# An antibody Fv against a Bacteroides XRE family transcriptional regulator

Target: MSLNDRLRIVVNEFFHGNKAAFARAAKISDQRAYSFLSVRSNTEPPARVLENLAKYLPNLNATWLLTGEGEMIQDKSTPEMPITLVSVNEYKSRLQQMEVRLEALRAQVVLKDKLLAGLLRKVENKTK

Starting Fv: VH: EVKLQESGPSLVKPSQTLSLTCSVTGDSIYNFNLSWIRQFPGNRLEYMGFVDSSGDTYYNPSLKSRISITRDTSKNQYYLDLNSVTTEDTAVYYCANLVKGYWGQGTTVTVSS VL: DIELTQSPATLSVTPGNSVSISCRASQSLSSGESVSFLFWYQQKSHESPRLLIKYGSTLLSGIPSRFSGSGSGTDFTLSINSVETEDLAVYFCQQQYDHPWTFGGGTKLEIK

Predicted starting complex, target first:
Amino acid sequence: MSLNDRLRIVVNEFFHGNKAAFARAAKISDQRAYSFLSVRSNTEPPARVLENLAKYLPNLNATWLLTGEGEMIQDKSTPEMPITLVSVNEYKSRLQQMEVRLEALRAQVVLKDKLLAGLLRKVENKTK
Amino acid sequence: EVKLQESGPSLVKPSQTLSLTCSVTGDSIYNFNLSWIRQFPGNRLEYMGFVDSSGDTYYNPSLKSRISITRDTSKNQYYLDLNSVTTEDTAVYYCANLVKGYWGQGTTVTVSS
Amino acid sequence: DIELTQSPATLSVTPGNSVSISCRASQSLSSGESVSFLFWYQQKSHESPRLLIKYGSTLLSGIPSRFSGSGSGTDFTLSINSVETEDLAVYFCQQQYDHPWTFGGGTKLEIK
């Protein structure tokens, strides 16, 4: 089952097959959404499309979307899943999956850096 | 446990608007999509349309000039309006989430003078 | 609109025997090689439809394991192994491949 197949299942399960509603959630044009969802398409969605979709659907298991592992609907305590390389032919798809996860981790680092900077300012202000 | 319940009139006169309400109760309301389906005498099922969790709608083209599906998020209620009804609109009307398999009990609507 | 043709229209079976119900689509319901947008429902008399099978072969939680779905493309089968008297119902296939979503005409299962 490809990423594009899992994406078609997501459109069915969360948007009742409404590709235009998916396009709005992903913040892309209808025409671009149809290009990812065509039954013969191997066009990989950009990481930004997958990020927007995951933000719009908080109960979607992004690990399942990216890898096919686990369940499509995420309970609130889903554990992290290891990544297994299967073939060179899937290399590009796995790079895309890693980019989405990397962007999520970068967002977490940015938030933690902002908190740390705020705490450091408080400590510096107290030494005055 | 999600529960769906249809309500509305059981008798509607031709040319009037059929108005039904679906009340949704239970703990699974995240990303809830609500569809209306009707079943004619003789068992034929027809998918009428849906409204999604963001308020976007889809209508079966066979009904597109006559149908409106709306919702009230504060009440967890969904509404079907079908304009200009005829005796051919006599059916059992269901609200459902077809993807998750939740169905109401159905309400019988007869269109007759 | 995608037409779904079910066969047979009526099926009679002795409890304990197995049956198969066919659903043929006017166009392919399969995406790639692994996903079919074909669903199966059971409707007992005076009840609403009950979803049995998603995506051609995925059995819903709480549905007895004697029910199974198979097929791809345009040809799909609902199978009931060792039919029980409680299985008396009308069975519908439904496609969710393209809007408007459509249902088959139904297959009535009678118990001898």
């Amino acid at each position: 089952m490809s990423l594009n197949d899992r994406l078609r299942i997501v459109v069915n399960e969360f948007f009742h097959g409404n590709k235009a509603a998916f396009a709005r959630a992903a913040k892309i044009s209808d025409q671009r959404a149809y290009s990812f969802l065509s039954v013969r398409s191997n066009t990989e969605p950009p990481a930004r499309v997958l990020e927007n979709l995951a933000k719009y659907l908080p109960n979607l298991n992004a690990t399942w979307l990216l890898t096919g592992e686990g369940e499509m609907i995420q309970d609130k305590s889903t554990p992290e899943m290891p990544i297994t390389l299967v073939s060179v032919n899937e290399y590009k798809s796995r790079l895309q999956q890693m980019e989405v996860r990397l962007e999520a981790l970068r967002a977490q680092v940015v938030l933690k850096d902002k908190l740390l900077a705020g705490l450091l300012r408080k400590v510096e202000n107290k030494t005055k | 446990e999600v529960k769906l319940q249809e309500s509305g009139p059981s008798l509607v006169k031709p040319s009037q608007t059929l108005s039904l309400t679906c009340s949704v109760t239970g703990d699974s309301i995240y990303n809830f999509n609500l569809s209306w389906i009707r079943q004619f005498p003789g068992n034929r099922l027809e998918y009428m349309g849906f409204v999604d969790s963001s308020g976007d709608t889809y209508y079966n083209p066979s009904l597109k000039s006559r149908i409106s599906i709306t919702r009230d998020t504060s009440k967890n209620q969904y509404y079907l309006d079908l304009n200009s009804v005829t005796t051919e609109d006599t059916a059992v009307y269901y609200c459902a989430n077809l993807v998750k398999g939740y169905w109401g009990q159905g309400t019988t609507v007869t269109v007759s003078s | 609109d995608i037409e779904l043709t079910q066969s047979p229209a009526t099926l009679s079976v002795t409890p304990g025997n197995s049956v198969s119900i066919s659903c043929r689509a006017s166009q392919s319901l399969s995406s790639g090689e692994s996903v079919s947008f074909l669903f199966w429902y059971q409707q007992k008399s005076h009840e609403s439809p009950r979803l049995l099978i998603k995506y051609g072969s995925t059995l819903l939680s709480g549905i007895p394991s004697r029910f199974s779905g198979s097929g791809s493309g345009t040809d799909f089968t609902l199978s009931i192994n060792s039919v029980e008297t409680e299985d008396l119902a009308v069975y519908f296939c439904q496609q969710q491949y393209d809007h408007p979503w459509t249902f088959g005409g139904g297959t009535k299962l009678e118990i001898k």

The starting site centred on a target helix bearing D5, R8, I9, N12 and E13, held mainly by the light chain (LC), and the following loop at H16, which the heavy chain (HC) also engaged. Binder residues carry an HC or LC prefix, and unprefixed residues are the target's. Numbering is sequential along each chain.

All structures and outcomes here were computed, not measured. Each trial was built on and compared with the baseline, the best design up to that point.

## The H16 loop and its flanks

In trial 1, HC D56Y + HC L98Y + LC Y55L was predicted to leave a far poorer binder. No reliable binding geometry emerged. The substitutions removed HC D56's salt bridge partner role with R24 and the LC Y55 hydroxyl at N12 and E13, while enlarging HC L98 near H16. Any could have been responsible.

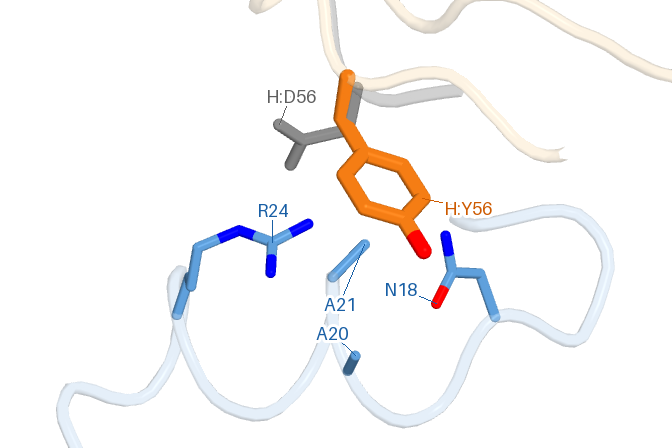
HC D56Y superimposed near N18, A21 and R24, with the old side chain gray, the new one orange and the target blue. Only one of the repeated predictions is pictured each time, with dashes for its possible hydrogen bonds; some don't hold up in repeat predictions, and the text doesn't count them.

In trial 2, the HC N33Q + HC S54N + LC H99Y variant was modelled to associate more readily, and became the baseline. The longer HC Q33 kept a hydrogen bond to H16 and switched its backbone partner from F14 to E13. HC N54 and LC Y99 traded hydrogen bonds for packing, against Y56 and against H16 and N18 respectively. The binder shifted, bringing HC Y47 onto H16 and breaking the R24 salt bridge. No substitution could be credited individually.

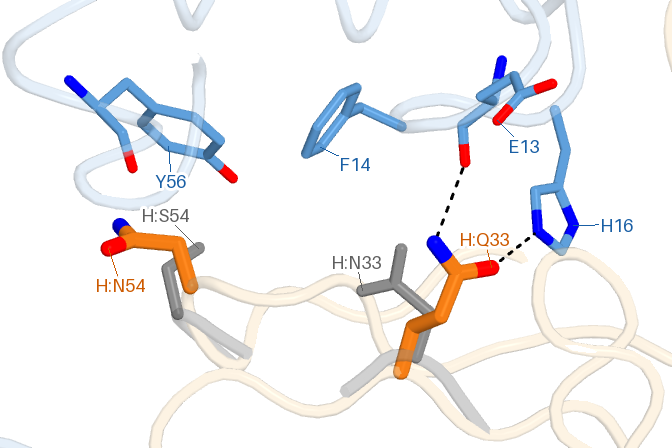
HC N33Q and HC S54N superimposed beside E13, F14, H16 and Y56.

## The edges near V39 and F14

Trial 3 introduced LC S30L, which was expected to give the target a looser partner. Leucine, like serine, only grazed V39. The binder moved, gaining a salt bridge from LC K54 to E13 but losing HC Y47's hydrogen bond to H16 and HC F50's packing on F15. The cost may have been indirect.

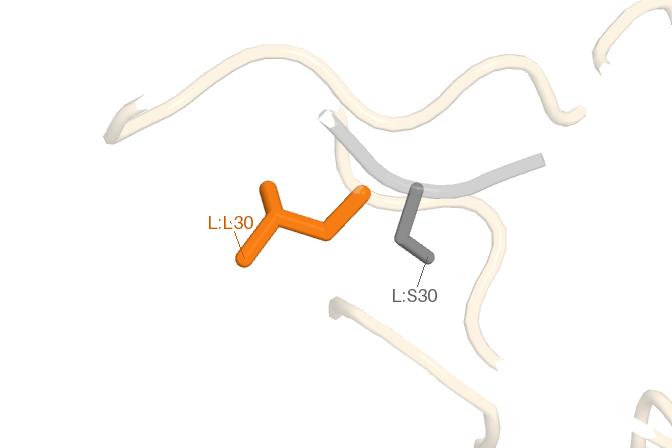
LC S30L, with no target residue near enough to draw.

In trial 4, LC G32M probably bound about as well as the baseline. Glycine had made little contact, whereas methionine lay against V39, R40 and S41. LC S31 lost its hydrogen bond to R8, perhaps cancelling that gain.

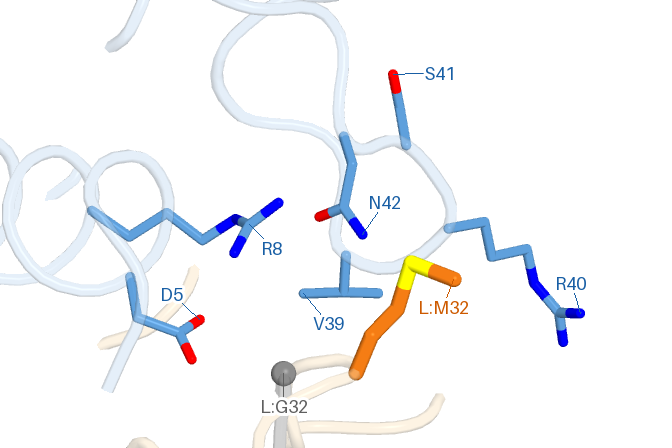
LC G32M beside R8, V39, R40 and S41.

With HC S53L, in trial 5, predicted binding stayed put. Serine had brushed F14 and L57, and leucine settled against F14, while HC N54 gained a hydrogen bond to the Y56 backbone. The hydrophobic pairing was reasonable but brought no clear benefit, and the baseline stood.

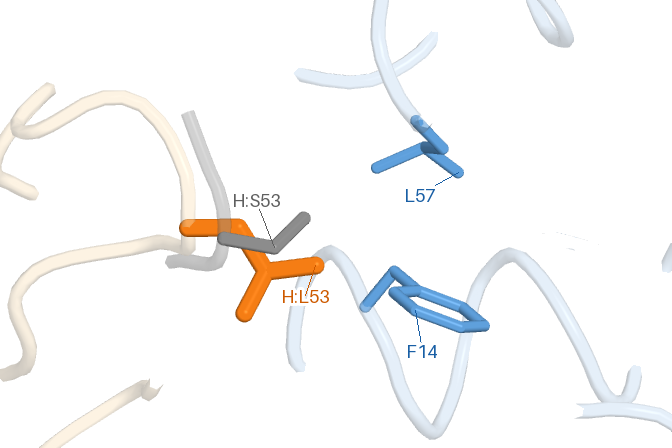
HC S53L beside F14 and L57.

## Around N12, H16 and N59

In trial 6, LC Y55N + LC Q96N was predicted to leave an essentially unchanged binder and was not adopted. LC N55 gave up tyrosine's packing on I9 and E13 and its hydrogen bonds to N12 and E13. LC N96 packed on N12 and made hydrogen bonds involving backbone atoms, and HC Y58 bonded to R24. These gains may have compensated.

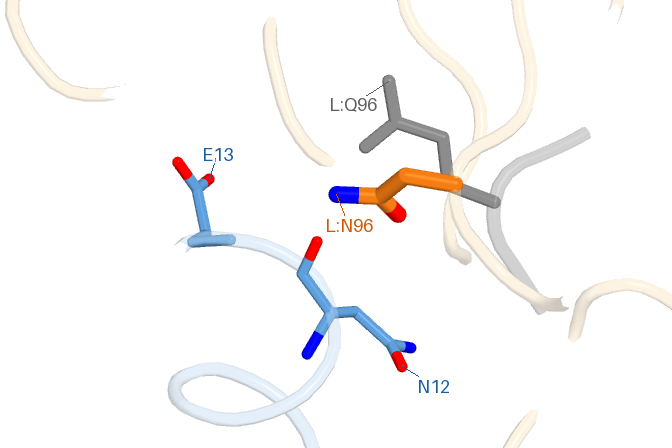
LC Q96N beside N12 and E13.

In trial 7, the HC N54D + LC W101Y variant was modelled to associate far less readily. It found no dependable placement. LC W101 had covered N12 and H16 and hydrogen-bonded to the H16 backbone, which a smaller ring might not reproduce. The charge introduced beside Y56 could also have contributed.

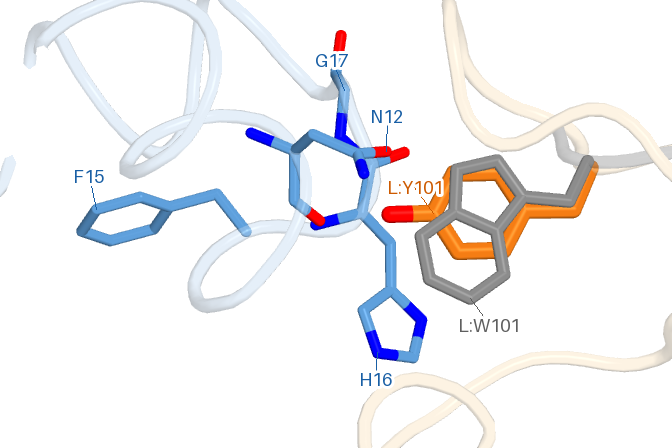
LC W101Y superimposed near N12, F15, H16 and G17.

Trial 8, HC N31L + HC S35Q + LC V35N, was expected to give the target a much looser partner. The complex could not be modelled with confidence. HC N31 had rested on N59, HC S35 near H16, and LC V35 on D5 and I9. Crowding at H16 or an amide against hydrophobic I9 were possible causes.

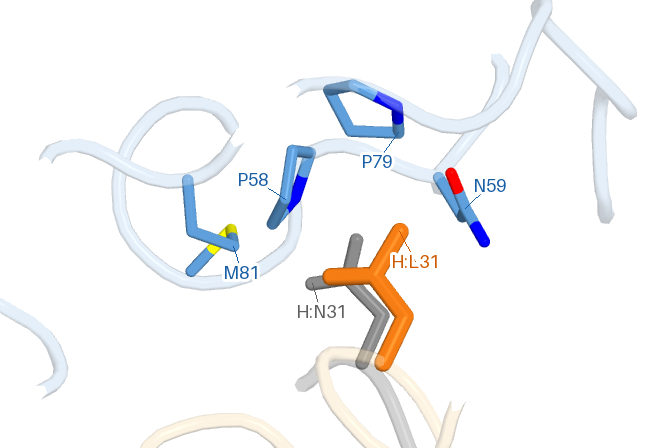
HC N31L near P58, N59 and P79.

In trial 9, HC N31Y + HC Q33K + HC V99I probably bound far worse than the baseline. Its docking was uncertain. Lysine replaced the amide that had bonded to H16 and the E13 backbone, and larger side chains replaced those against N59 and E13. Their effects could not be separated.

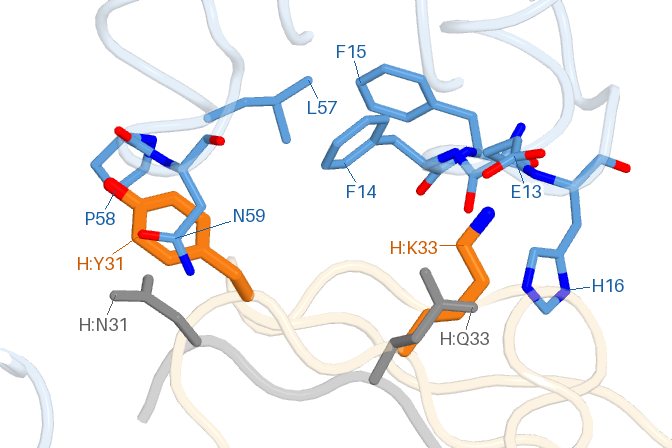
HC N31Y and HC Q33K superimposed near E13, H16 and N59.

With HC S35A + LC F39H + LC Y55L, in trial 10, predicted binding fell sharply. No trustworthy complex resulted. HC S35 and LC F39 had only skimmed H16 and N12, respectively, while leucine could not supply LC Y55's hydrogen bonds. LC Y55L again accompanied a large loss, but was never tried alone.

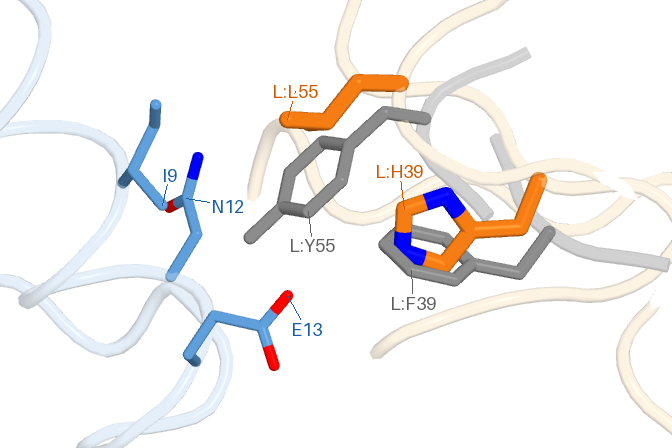
LC Y55L and LC F39H near I9, N12 and E13.

## The I9 face and the space beside H16

In trial 11, HC N54S + LC V35I was predicted to leave a poorer binder. The restored serine packed on Y56 and added a hydrogen bond to its backbone, and isoleucine touched D5 and I9 as valine had. These contacts did not explain the decline.

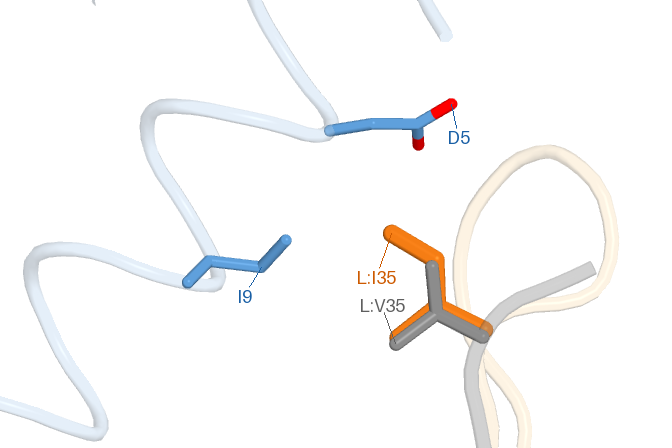
LC V35I beside D5 and I9.

In trial 12, the LC Y55W variant was modelled to associate far less readily. This substitution alone left no credible arrangement on the target. Since a small asparagine had been tolerated alongside LC Q96N, the indole may have been too bulky for the space beside I9, N12 and E13.

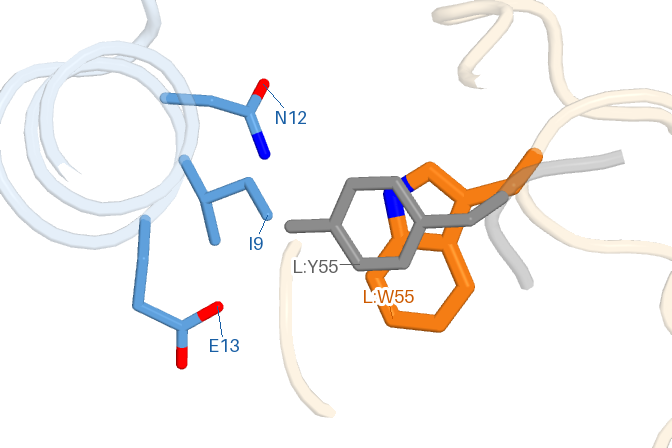
LC Y55W near I9, N12 and E13.

Trial 13, HC S35T, was expected to give the target a tighter partner, and became the baseline. Threonine, like serine, hardly reached H16, and the only new contact was distant, between framework HC T70 and Q97. The added methyl may have steadied the antibody's own packing, though the contacts did not establish this.

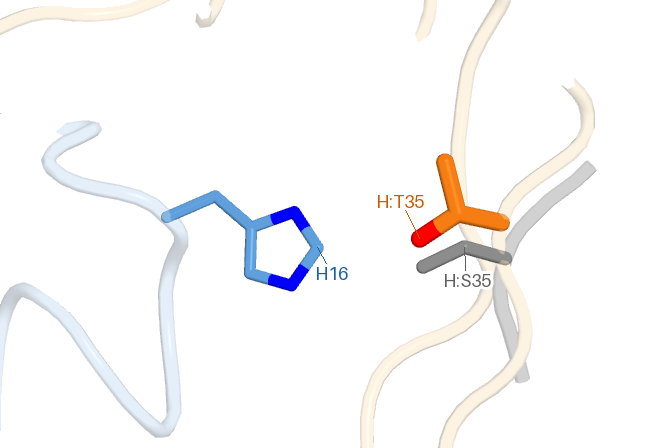
HC S35T near H16.

## LC CDR1 and HC CDR2

In trial 14, LC S30L + LC E33D probably bound far worse than the baseline. LC S30 had been close to V39, and LC E33 near the like-charged D5. Neither replacement held a consistent target contact, so easing that repulsion was evidently insufficient. LC S30L had already been unfavorable alone.

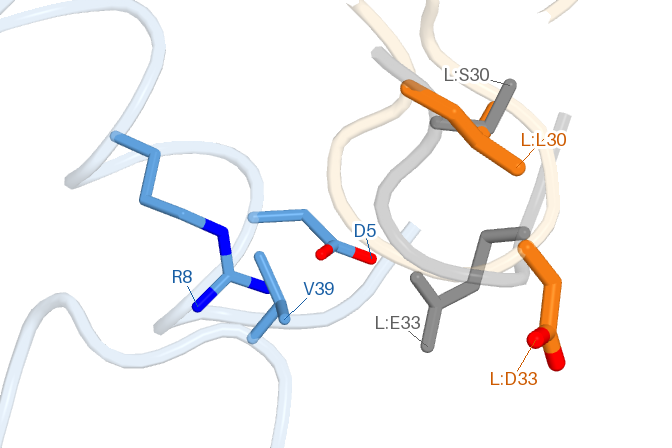
LC E33D and LC S30L near D5, R8 and V39.

With LC S30L + LC G32M + LC E33D, in trial 15, predicted binding dropped steeply. The Fv could not be placed reliably. LC G32 had no lasting target contact in this baseline, and methionine, neutral earlier, did not rescue the other two substitutions.

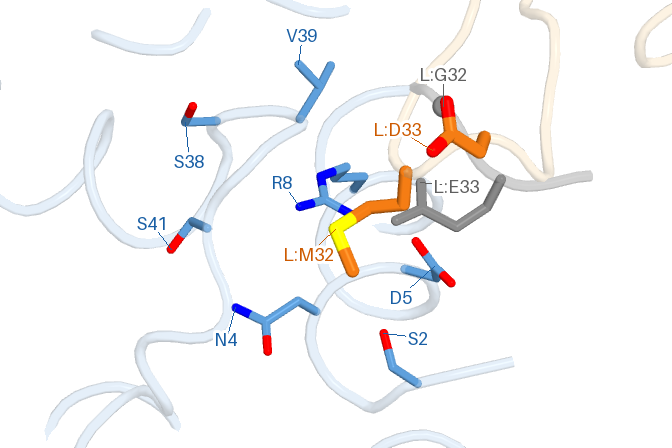
LC G32M and LC E33D superimposed near D5, R8 and V39.

In trial 16, HC S53L + LC V35G was predicted to leave a better binder, and was kept. Leucine again packed on F14. LC V35 no longer touched the target consistently, nor did glycine, but LC E33 gained contacts with M1 and a backbone hydrogen bond to D5. Glycine may have let the loop settle, although it was never tested alone and HC S53L had been neutral on an earlier baseline.

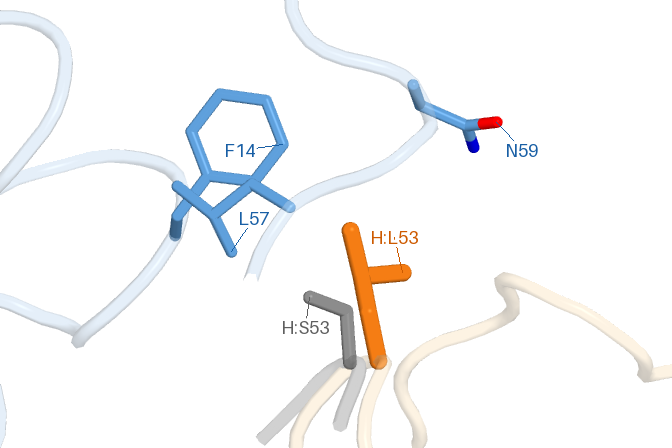
HC S53L beside F14, L57 and N59.

## The whole interface

The best design carried HC N33Q + HC S35T + HC S53L + HC S54N + LC V35G + LC H99Y. It was predicted to bind far better than the start, with moderate confidence in the modelled interface.

Final Fv: VH: EVKLQESGPSLVKPSQTLSLTCSVTGDSIYNFQLTWIRQFPGNRLEYMGFVDLNGDTYYNPSLKSRISITRDTSKNQYYLDLNSVTTEDTAVYYCANLVKGYWGQGTTVTVSS VL: DIELTQSPATLSVTPGNSVSISCRASQSLSSGESGSFLFWYQQKSHESPRLLIKYGSTLLSGIPSRFSGSGSGTDFTLSINSVETEDLAVYFCQQQYDYPWTFGGGTKLEIK

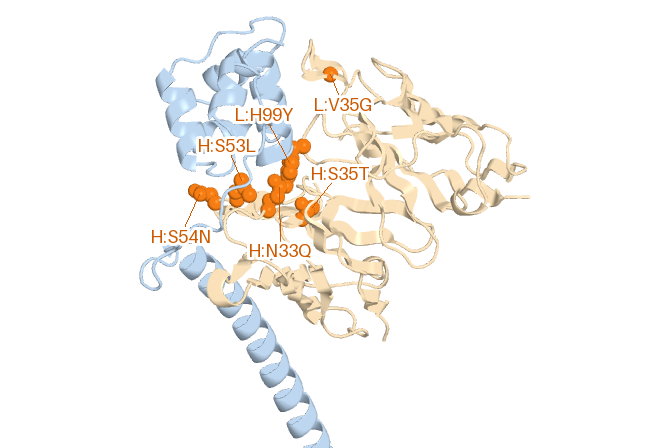
The final complex, with the target pale blue, the binder pale orange and substituted side chains as orange spheres.

The predictions favored surrounding H16 with aromatics (HC Y47, HC F50, LC Y99, LC W101) and an amide at HC 33, with threonine nearby at HC 35. N12 and E13 suited hydrogen-bonding partners, with LC Y55 reaching both and LC Q96 and LC W101 holding N12.

Around that centre, the models favored small or polar LC CDR1 residues toward D5 and R8, and accommodated leucine at HC 53 against F14 and asparagine at HC 54 against Y56. Salt bridges joined LC D98 to K19, and framework HC R71 and HC D81 to E90 and R101, though no trial tested them.

The predictions argued most directly against tryptophan at LC 55 and leucine at LC 30. LC Y55L, LC W101Y, LC E33D and HC Q33K were suspect only as parts of combinations. Extra packing at the edge did not by itself improve predicted binding.